# Reshaping a nanobody against an armadillo repeat protein

The target, an armadillo repeat-containing domain-containing protein from Percomorphaceae: MNTGSDAKLKKPEMWRKGSSEGSDRFEYLQTLVTEFQDTDSEEAKEQVLANLANFAYDPKNMEYLRELQVTDLFLDMLTEENDNFVEFGMGGLCNLSMDPECRDIILQSNGISLVTNCLSSQREETVLSAITTLMNLTTPSSRSEITVPAILQCMLRFSLSESPRLRNLAAVFLQDCCTEEQVARAEQQMQGQQTAVGIPLPKD

The starting nanobody: QVQLVESGGALVQPGGSLRLSCAASGFTSPGFVIRWYRQAPGKEREWVAGMLSRVGYTSYEDSVKGRFTISRDDARNTVYLQMNSLKPEDTAVYYCNVGTSLRYWGQGTQVTVSS

This is the structural model for those sequences.
């Protein structure tokens, strides 16, 4: 009796009439992941990513999303050329990074570097999600990888952004994740780098 | 401990100029972010201008660009906001903030632009 989804057919002992709501939720999320992988439509892929990112907002879904490797899917989106994929992937990671187990997966998967690259996005929403994710990824063991001069220099520039959202979030990052000494040293290195041969200081 | 003292606020006519000062003490860090904010009656405190003190990068809110200039005097450990072509809309209490924390504020200095 083959009725459709490979996941349903591959687990006959677990698929029963009257399965719990948790099983139905897992199946639905699995359908979304499968649709993303199978469709040729970029619009459909974008809608599925947005939906998955929204499900990541609810802590009740975290176990299912981890089991379906949605964390890895969002990480893969960060290097895509489609800016909607990057934005939805970064937003999804931002939501998942609130969960300690997803956070650990992100940290173990070169996630700091991938998220850091999103700080250069032209889309404010992507940059805001990246900053928030870096804050969520900051633990005693990861702090030294996040409070590096390159990231602090980005936050210093963002803290003077004309965008209130970006300015305020970057200021919170500097206040909560960094020491005054780290920030001062990062600014000193900006001055040194800016006075290196052939590199002028930025101006408004 | 960090202390911020703003001064230089006054009553001025539209089109006039004023220079605000911010004396900062208690900093042990050689580099810091410098910010000016203002708060008009019944409104939230809003950002006006900012500076990375060592590299000299500055940024201004759109309504003050070309009229306001942030600067510093390292010898006096003082930050300035030069305000030109003042408008009634610039009427507010002006605050400075230095360092990485948005938690420390002085009493501010009142600027009133009125005929």

The site is mostly helical and lies between target residues L156 and Q191. It offers nonpolar side chains (L156, L160, L174, V183, M190) alongside acids and amides (Q175, D176, E180, E187, Q188, Q191). Numbering is sequential along each chain and follows no antibody scheme. All structures and binding effects here are computed, and none has been measured.

Every substitution is in the nanobody. Each variant is built on and compared with the current lead, initially the starting sequence.

## 1. V33A/R54S

What happens when V33 in CDR1 and R54 in CDR2 both shrink? V33A/R54S is predicted to weaken binding greatly and is not kept. V33 grazes target L156, S159 and L160, while R54 lies against target E187 and Q188 and makes backbone hydrogen bonds to E187 and Q191. The variant cannot be placed reliably, so lost packing is only a possible cause.

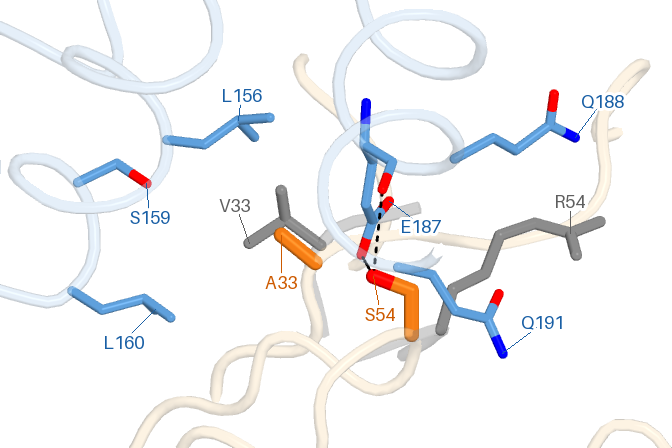
V33A/R54S near target L156, L160, E187 and Q191, with old side chains gray, new ones orange and target residues blue. In every panel, a dashed line is a polar contact in that particular model; some don't hold up in repeat predictions, and the text doesn't count them.

## 2. S59P/T100G

How do proline in CDR2 and glycine in CDR3 fare? S59P/T100G is predicted to be highly damaging, leaving the lead unchanged. S59 touches target L160 and hydrogen-bonds to its backbone, and T100 rests on target L174, E180 and V183. No clear binding mode emerges, perhaps because proline cannot donate a hydrogen bond and glycine has no side chain to pack.

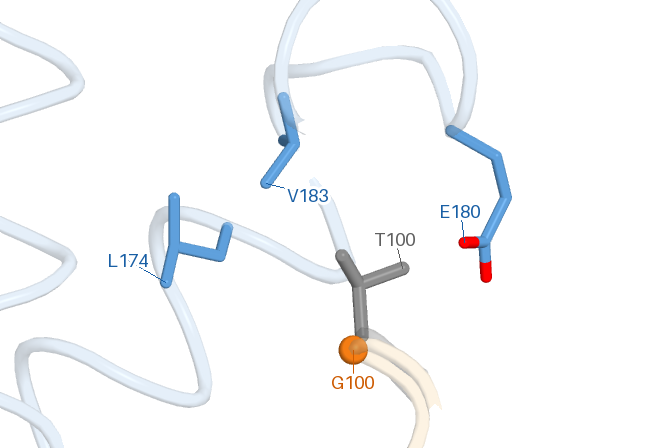
T100G, overlaid on the lead's pose, beside target L174, E180 and V183.

## 3. S53Q/Y57P

What do glutamine and proline do within CDR2? S53Q/Y57P is expected to be a much weaker binder and is dropped. In the lead, the S53 backbone bonds to target E187 and Y57 covers target L160. The new contacts are uncertain. Proline may distort the loop, though glutamine could also be responsible.

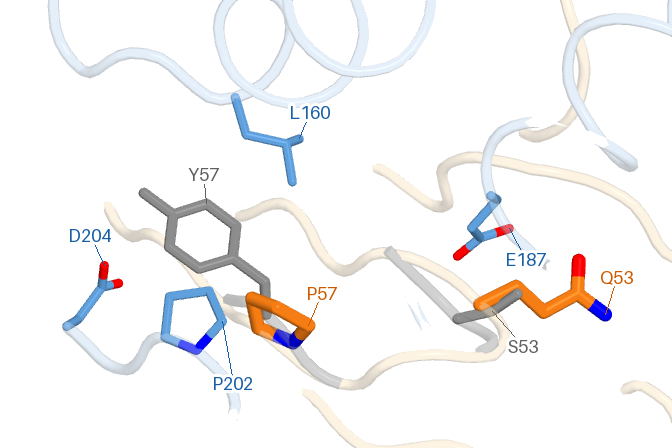
S53Q/Y57P, superimposed on the lead's pose, with target L160 and E187.

## 4. L52W/R103H

What follows from rings at CDR2 position 52 and CDR3 position 103? L52W/R103H is predicted to be strongly deleterious, so the lead stays. L52 nestles against target L156, L160 and M190, while R103 leans on target Q175 and forms a salt bridge with D176. The variant's placement is unresolved. Tryptophan may crowd the nonpolar patch, and mostly uncharged histidine is a poor salt-bridge partner.

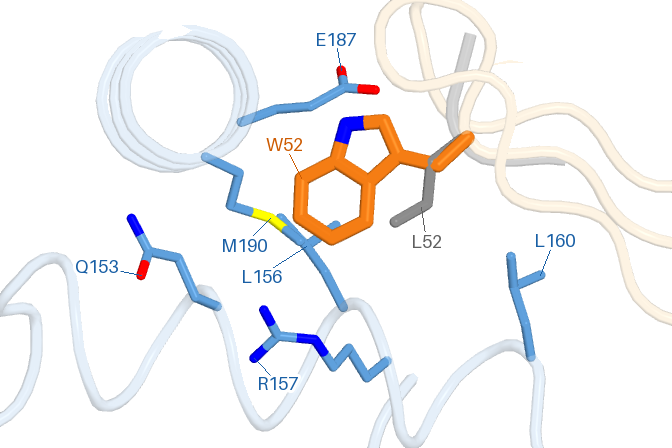
L52W, laid onto the lead's pose, among target L156, L160 and M190.

## 5. G50P/L102K

How does the interface respond to proline in CDR2 and lysine in CDR3? G50P/L102K is predicted to weaken binding sharply and is set aside. G50 only brushes target L160, whereas L102 contacts target A171 and bonds through its backbone to Q175. Without a dependable model of the complex, backbone strain and a charge beside nonpolar A171 both remain candidate causes.

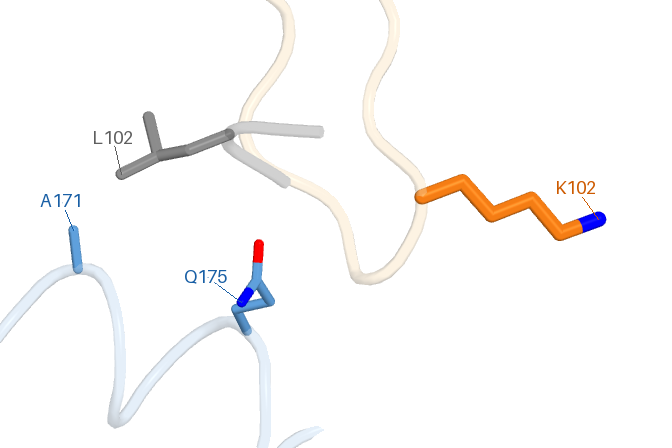
L102K, overlaid on the lead's pose, near target A171 and Q175.

## 6. L52F/S53R

What if adjacent CDR2 residues both grow? L52F/S53R is predicted to be very damaging and is not retained. L52 fills the patch around target L160, and the S53 backbone engages target E187. Arginine might seem suited to that acid, but the variant finds no convincing fit. Added bulk may disturb the loop's approach.

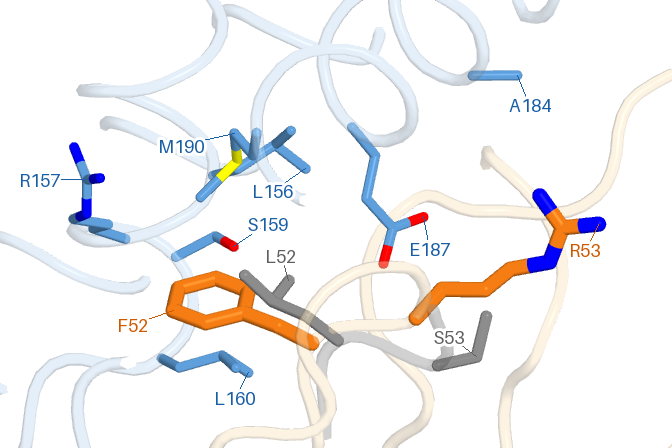
L52F/S53R, superimposed on the lead's pose, with target L156, L160, E187 and M190.

## 7. Y57L/S59W

What comes of moving an aromatic side chain along CDR2? Y57L/S59W is expected to be a far weaker binder, and the lead stands. Both original residues touch target L160. The variant's contacts cannot be read with confidence, but tryptophan is much larger than serine and lacks the hydroxyl suited to bonding with the L160 backbone.

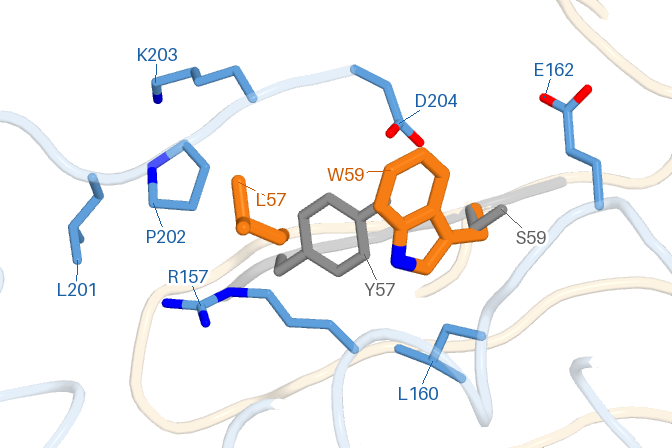
Y57L/S59W, laid onto the lead's pose, near target R157, L160 and E162.

## 8. F32I/S101I

How does isoleucine fare in CDR1 and CDR3? F32I/S101I is predicted to be severely deleterious and is discarded. F32 makes a backbone hydrogen bond to target E187, and S101 skims target Q175. Isoleucine could in principle keep that bond, and the variant yields no trustworthy pose, so the contacts do not explain the result.

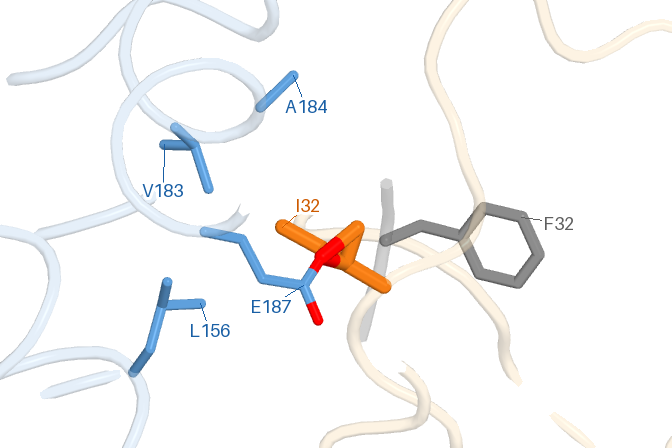
F32I beside target L156, V183, A184 and E187.

## 9. M51Y/G99R

What do larger residues do at CDR2 position 51 and CDR3 position 99? M51Y/G99R is predicted to weaken binding substantially and goes no further. M51 hardly reaches target L160, and G99 has no persistent target contact. With the variant's placement uncertain, crowding or altered loop shape is only conjecture.

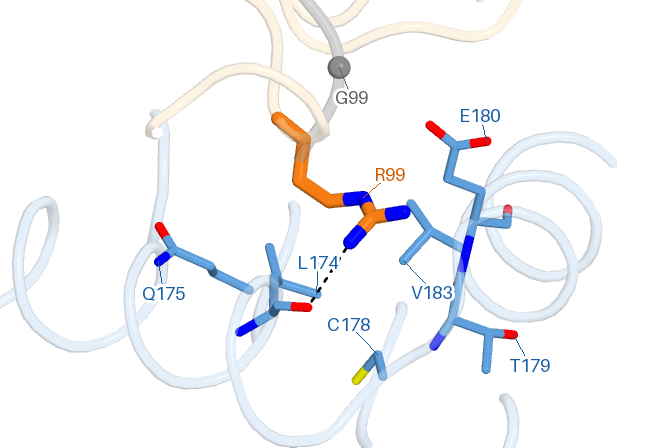
G99R near target L174, Q175, E180 and V183.

## 10. T58V/R103K

What is the effect of conservative swaps in CDR2 and CDR3? T58V/R103K is predicted to be damaging, so the lead is unchanged. T58 makes no lasting target contact, while R103 meets target Q175 and D176. No reliable arrangement is found. Lysine keeps the charge but lacks arginine's flat, branched tip, which may matter, as may the hydroxyl lost at 58.

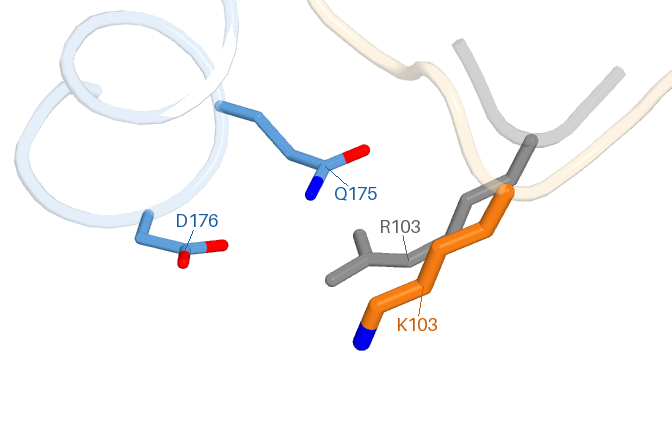
R103K next to target Q175 and D176.

## 11. F32L/L52F

What if CDR1 and CDR2 trade phenylalanine and leucine? F32L/L52F is expected to be a much weaker binder and is not adopted. F32 bonds to target E187 and L52 sits in the nonpolar patch, but neither replacement can be located confidently. Aromatics at 52 repeatedly accompany large predicted losses, suggesting limited room, although each comes with another substitution.

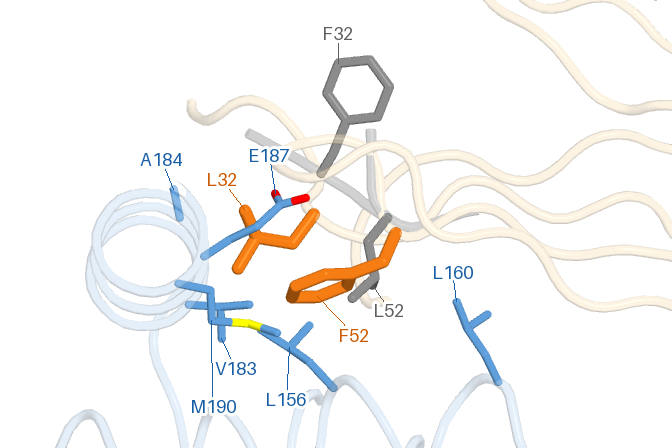
F32L/L52F, overlaid on the lead's pose, with target L156, L160, E187 and M190.

## 12. P30K/S101T

What happens at the edges of CDR1 and CDR3? P30K/S101T is predicted to be deleterious, and the starting sequence remains the lead. P30 lightly touches target A184, as S101 does target Q175. The variant has no well-defined pose, and such faint contacts leave the outcome unexplained.

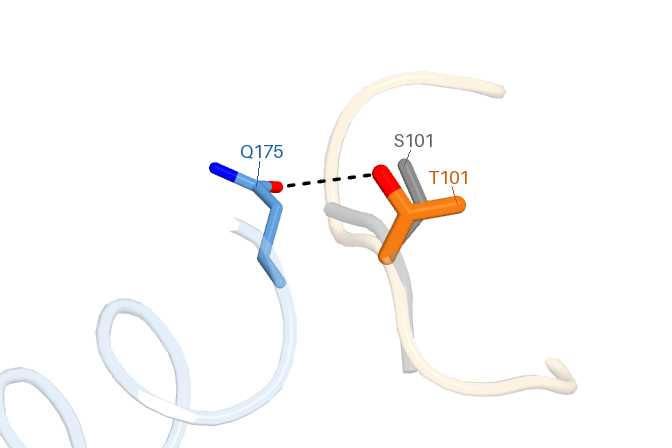
S101T beside target Q175.

## 13. S29G/Y57M

How do glycine in CDR1 and methionine in CDR2 fare? S29G/Y57M is predicted to strengthen binding greatly and becomes the current lead. G29 gives up serine's glancing contacts with target E180 and A184, while M57 packs against target L160 as tyrosine does. Flexible methionine may fit this nonpolar surface better, but the contacts alone do not account for the gain.

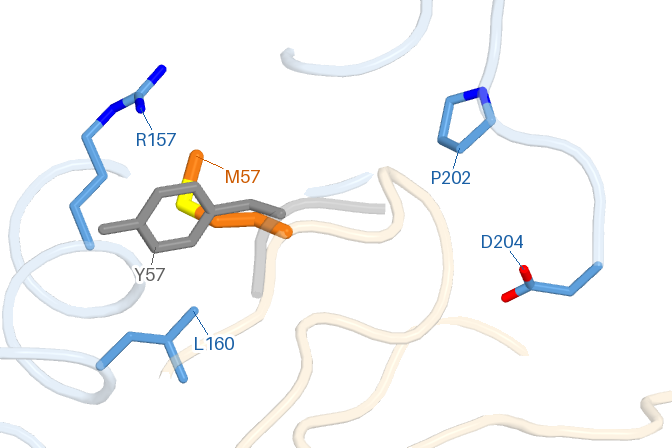
Y57M with target R157 and L160.

## 14. R54L/T100I

What do nonpolar residues do at CDR2 position 54 and CDR3 position 100? R54L/T100I is predicted to be advantageous, and both substitutions carry forward. In the lead, R54 rests on target E187 and Q188, with a backbone bond to E187. L54 keeps these and adds packing and a backbone bond to target Q191, suggesting that this spot needs no positive charge.

T100 contacts target E180 and V183. I100 also reaches L174, Q175 and T179 and gains a backbone bond to E180. Either substitution could supply the predicted benefit.

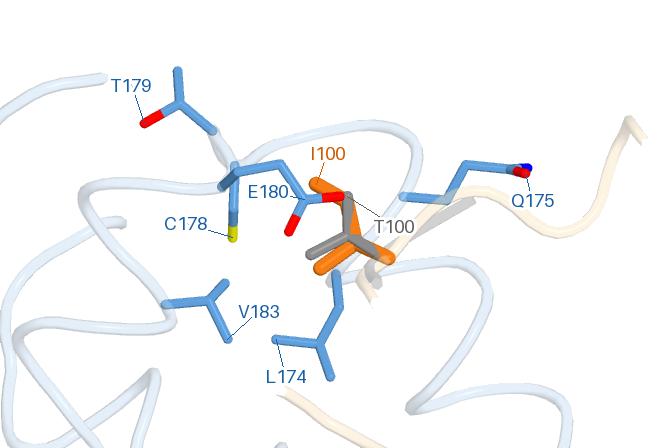
T100I among target L174, Q175, T179, E180 and V183.

## 15. G29S/I100T

What if positions 29 and 100 regain their starting residues? G29S/I100T is predicted to be beneficial and takes over as the current lead. S29 again grazes target E180 and A184, where glycine has no steady contact, and nanobody F27 now packs against E180.

T100 loses isoleucine's contacts with target Q175 and T179 but keeps L174, E180, V183 and the backbone bond. It also adds a side-chain hydrogen bond to E180. A hydroxyl may suit this acidic spot better than extra carbon, though the two reversions are not tested separately.

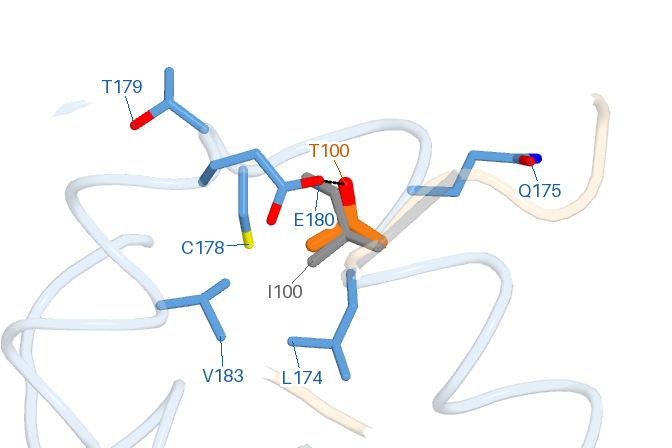
I100T among target L174, E180 and V183.

## 16. L54I/S59T

How does CDR2 respond to side chains that branch close to the backbone? L54I/S59T is predicted to weaken binding and is not kept. T59 preserves serine's packing and hydrogen bond at target L160. I54 retains leucine's contacts with target E187 and Q188 but loses the backbone bond to Q191, and nanobody F32 loses its bond to E187. This suggests that isoleucine shifts the loops, without ruling out an effect of threonine.

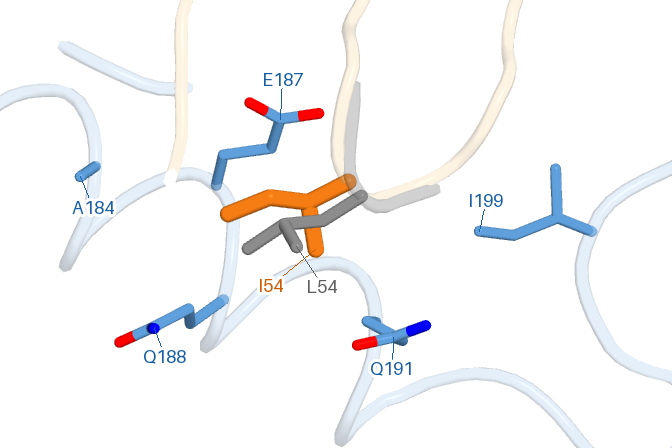
L54I near target E187, Q188 and Q191.

## The final lead

Variant 15 is the best design overall: QVQLVESGGALVQPGGSLRLSCAASGFTSPGFVIRWYRQAPGKEREWVAGMLSLVGMTSYEDSVKGRFTISRDDARNTVYLQMNSLKPEDTAVYYCNVGTSLRYWGQGTQVTVSS

It differs from the start only by R54L/Y57M and is expected to be a much stronger binder, with a confidently modelled interface. The pair is enough for that predicted gain, but neither substitution is tested alone.

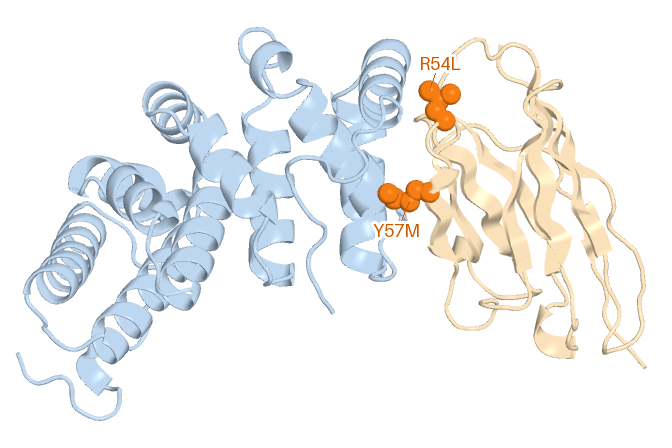
The final complex, with the target pale blue, the nanobody pale orange and the side chains changed from the start as orange spheres.

## What this target wants

The predictions favor moderately sized nonpolar side chains in CDR2. Nanobody L52 covers target L156 and L160, M57 meets R157 and L160, and V55 lies on M190 and Q191. Leucine at 54 packs against target E187 and Q188. The loops also need to hold their shape, since the backbones of nanobody F32, S53, L54 and V55 all bond to target E187, and that of L54 to Q191 as well.

Polar contacts complete the modelled interface. A small hydroxyl residue at 59 bonds to the target L160 backbone, and threonine at 100 combines packing on target L174 and V183 with bonding to E180. The nanobody L102 backbone holds target Q175, R103 pairs with D176, and framework K65 with E162.

The predictions argue against prolines in CDR2, aromatics at 52, bulk at 53, 59 or 99, very small residues at 54 or 100, isoleucine at 54, and replacing F32 or R103. Each of these warnings comes from paired substitutions, so it is a reason for caution rather than a verdict on one residue.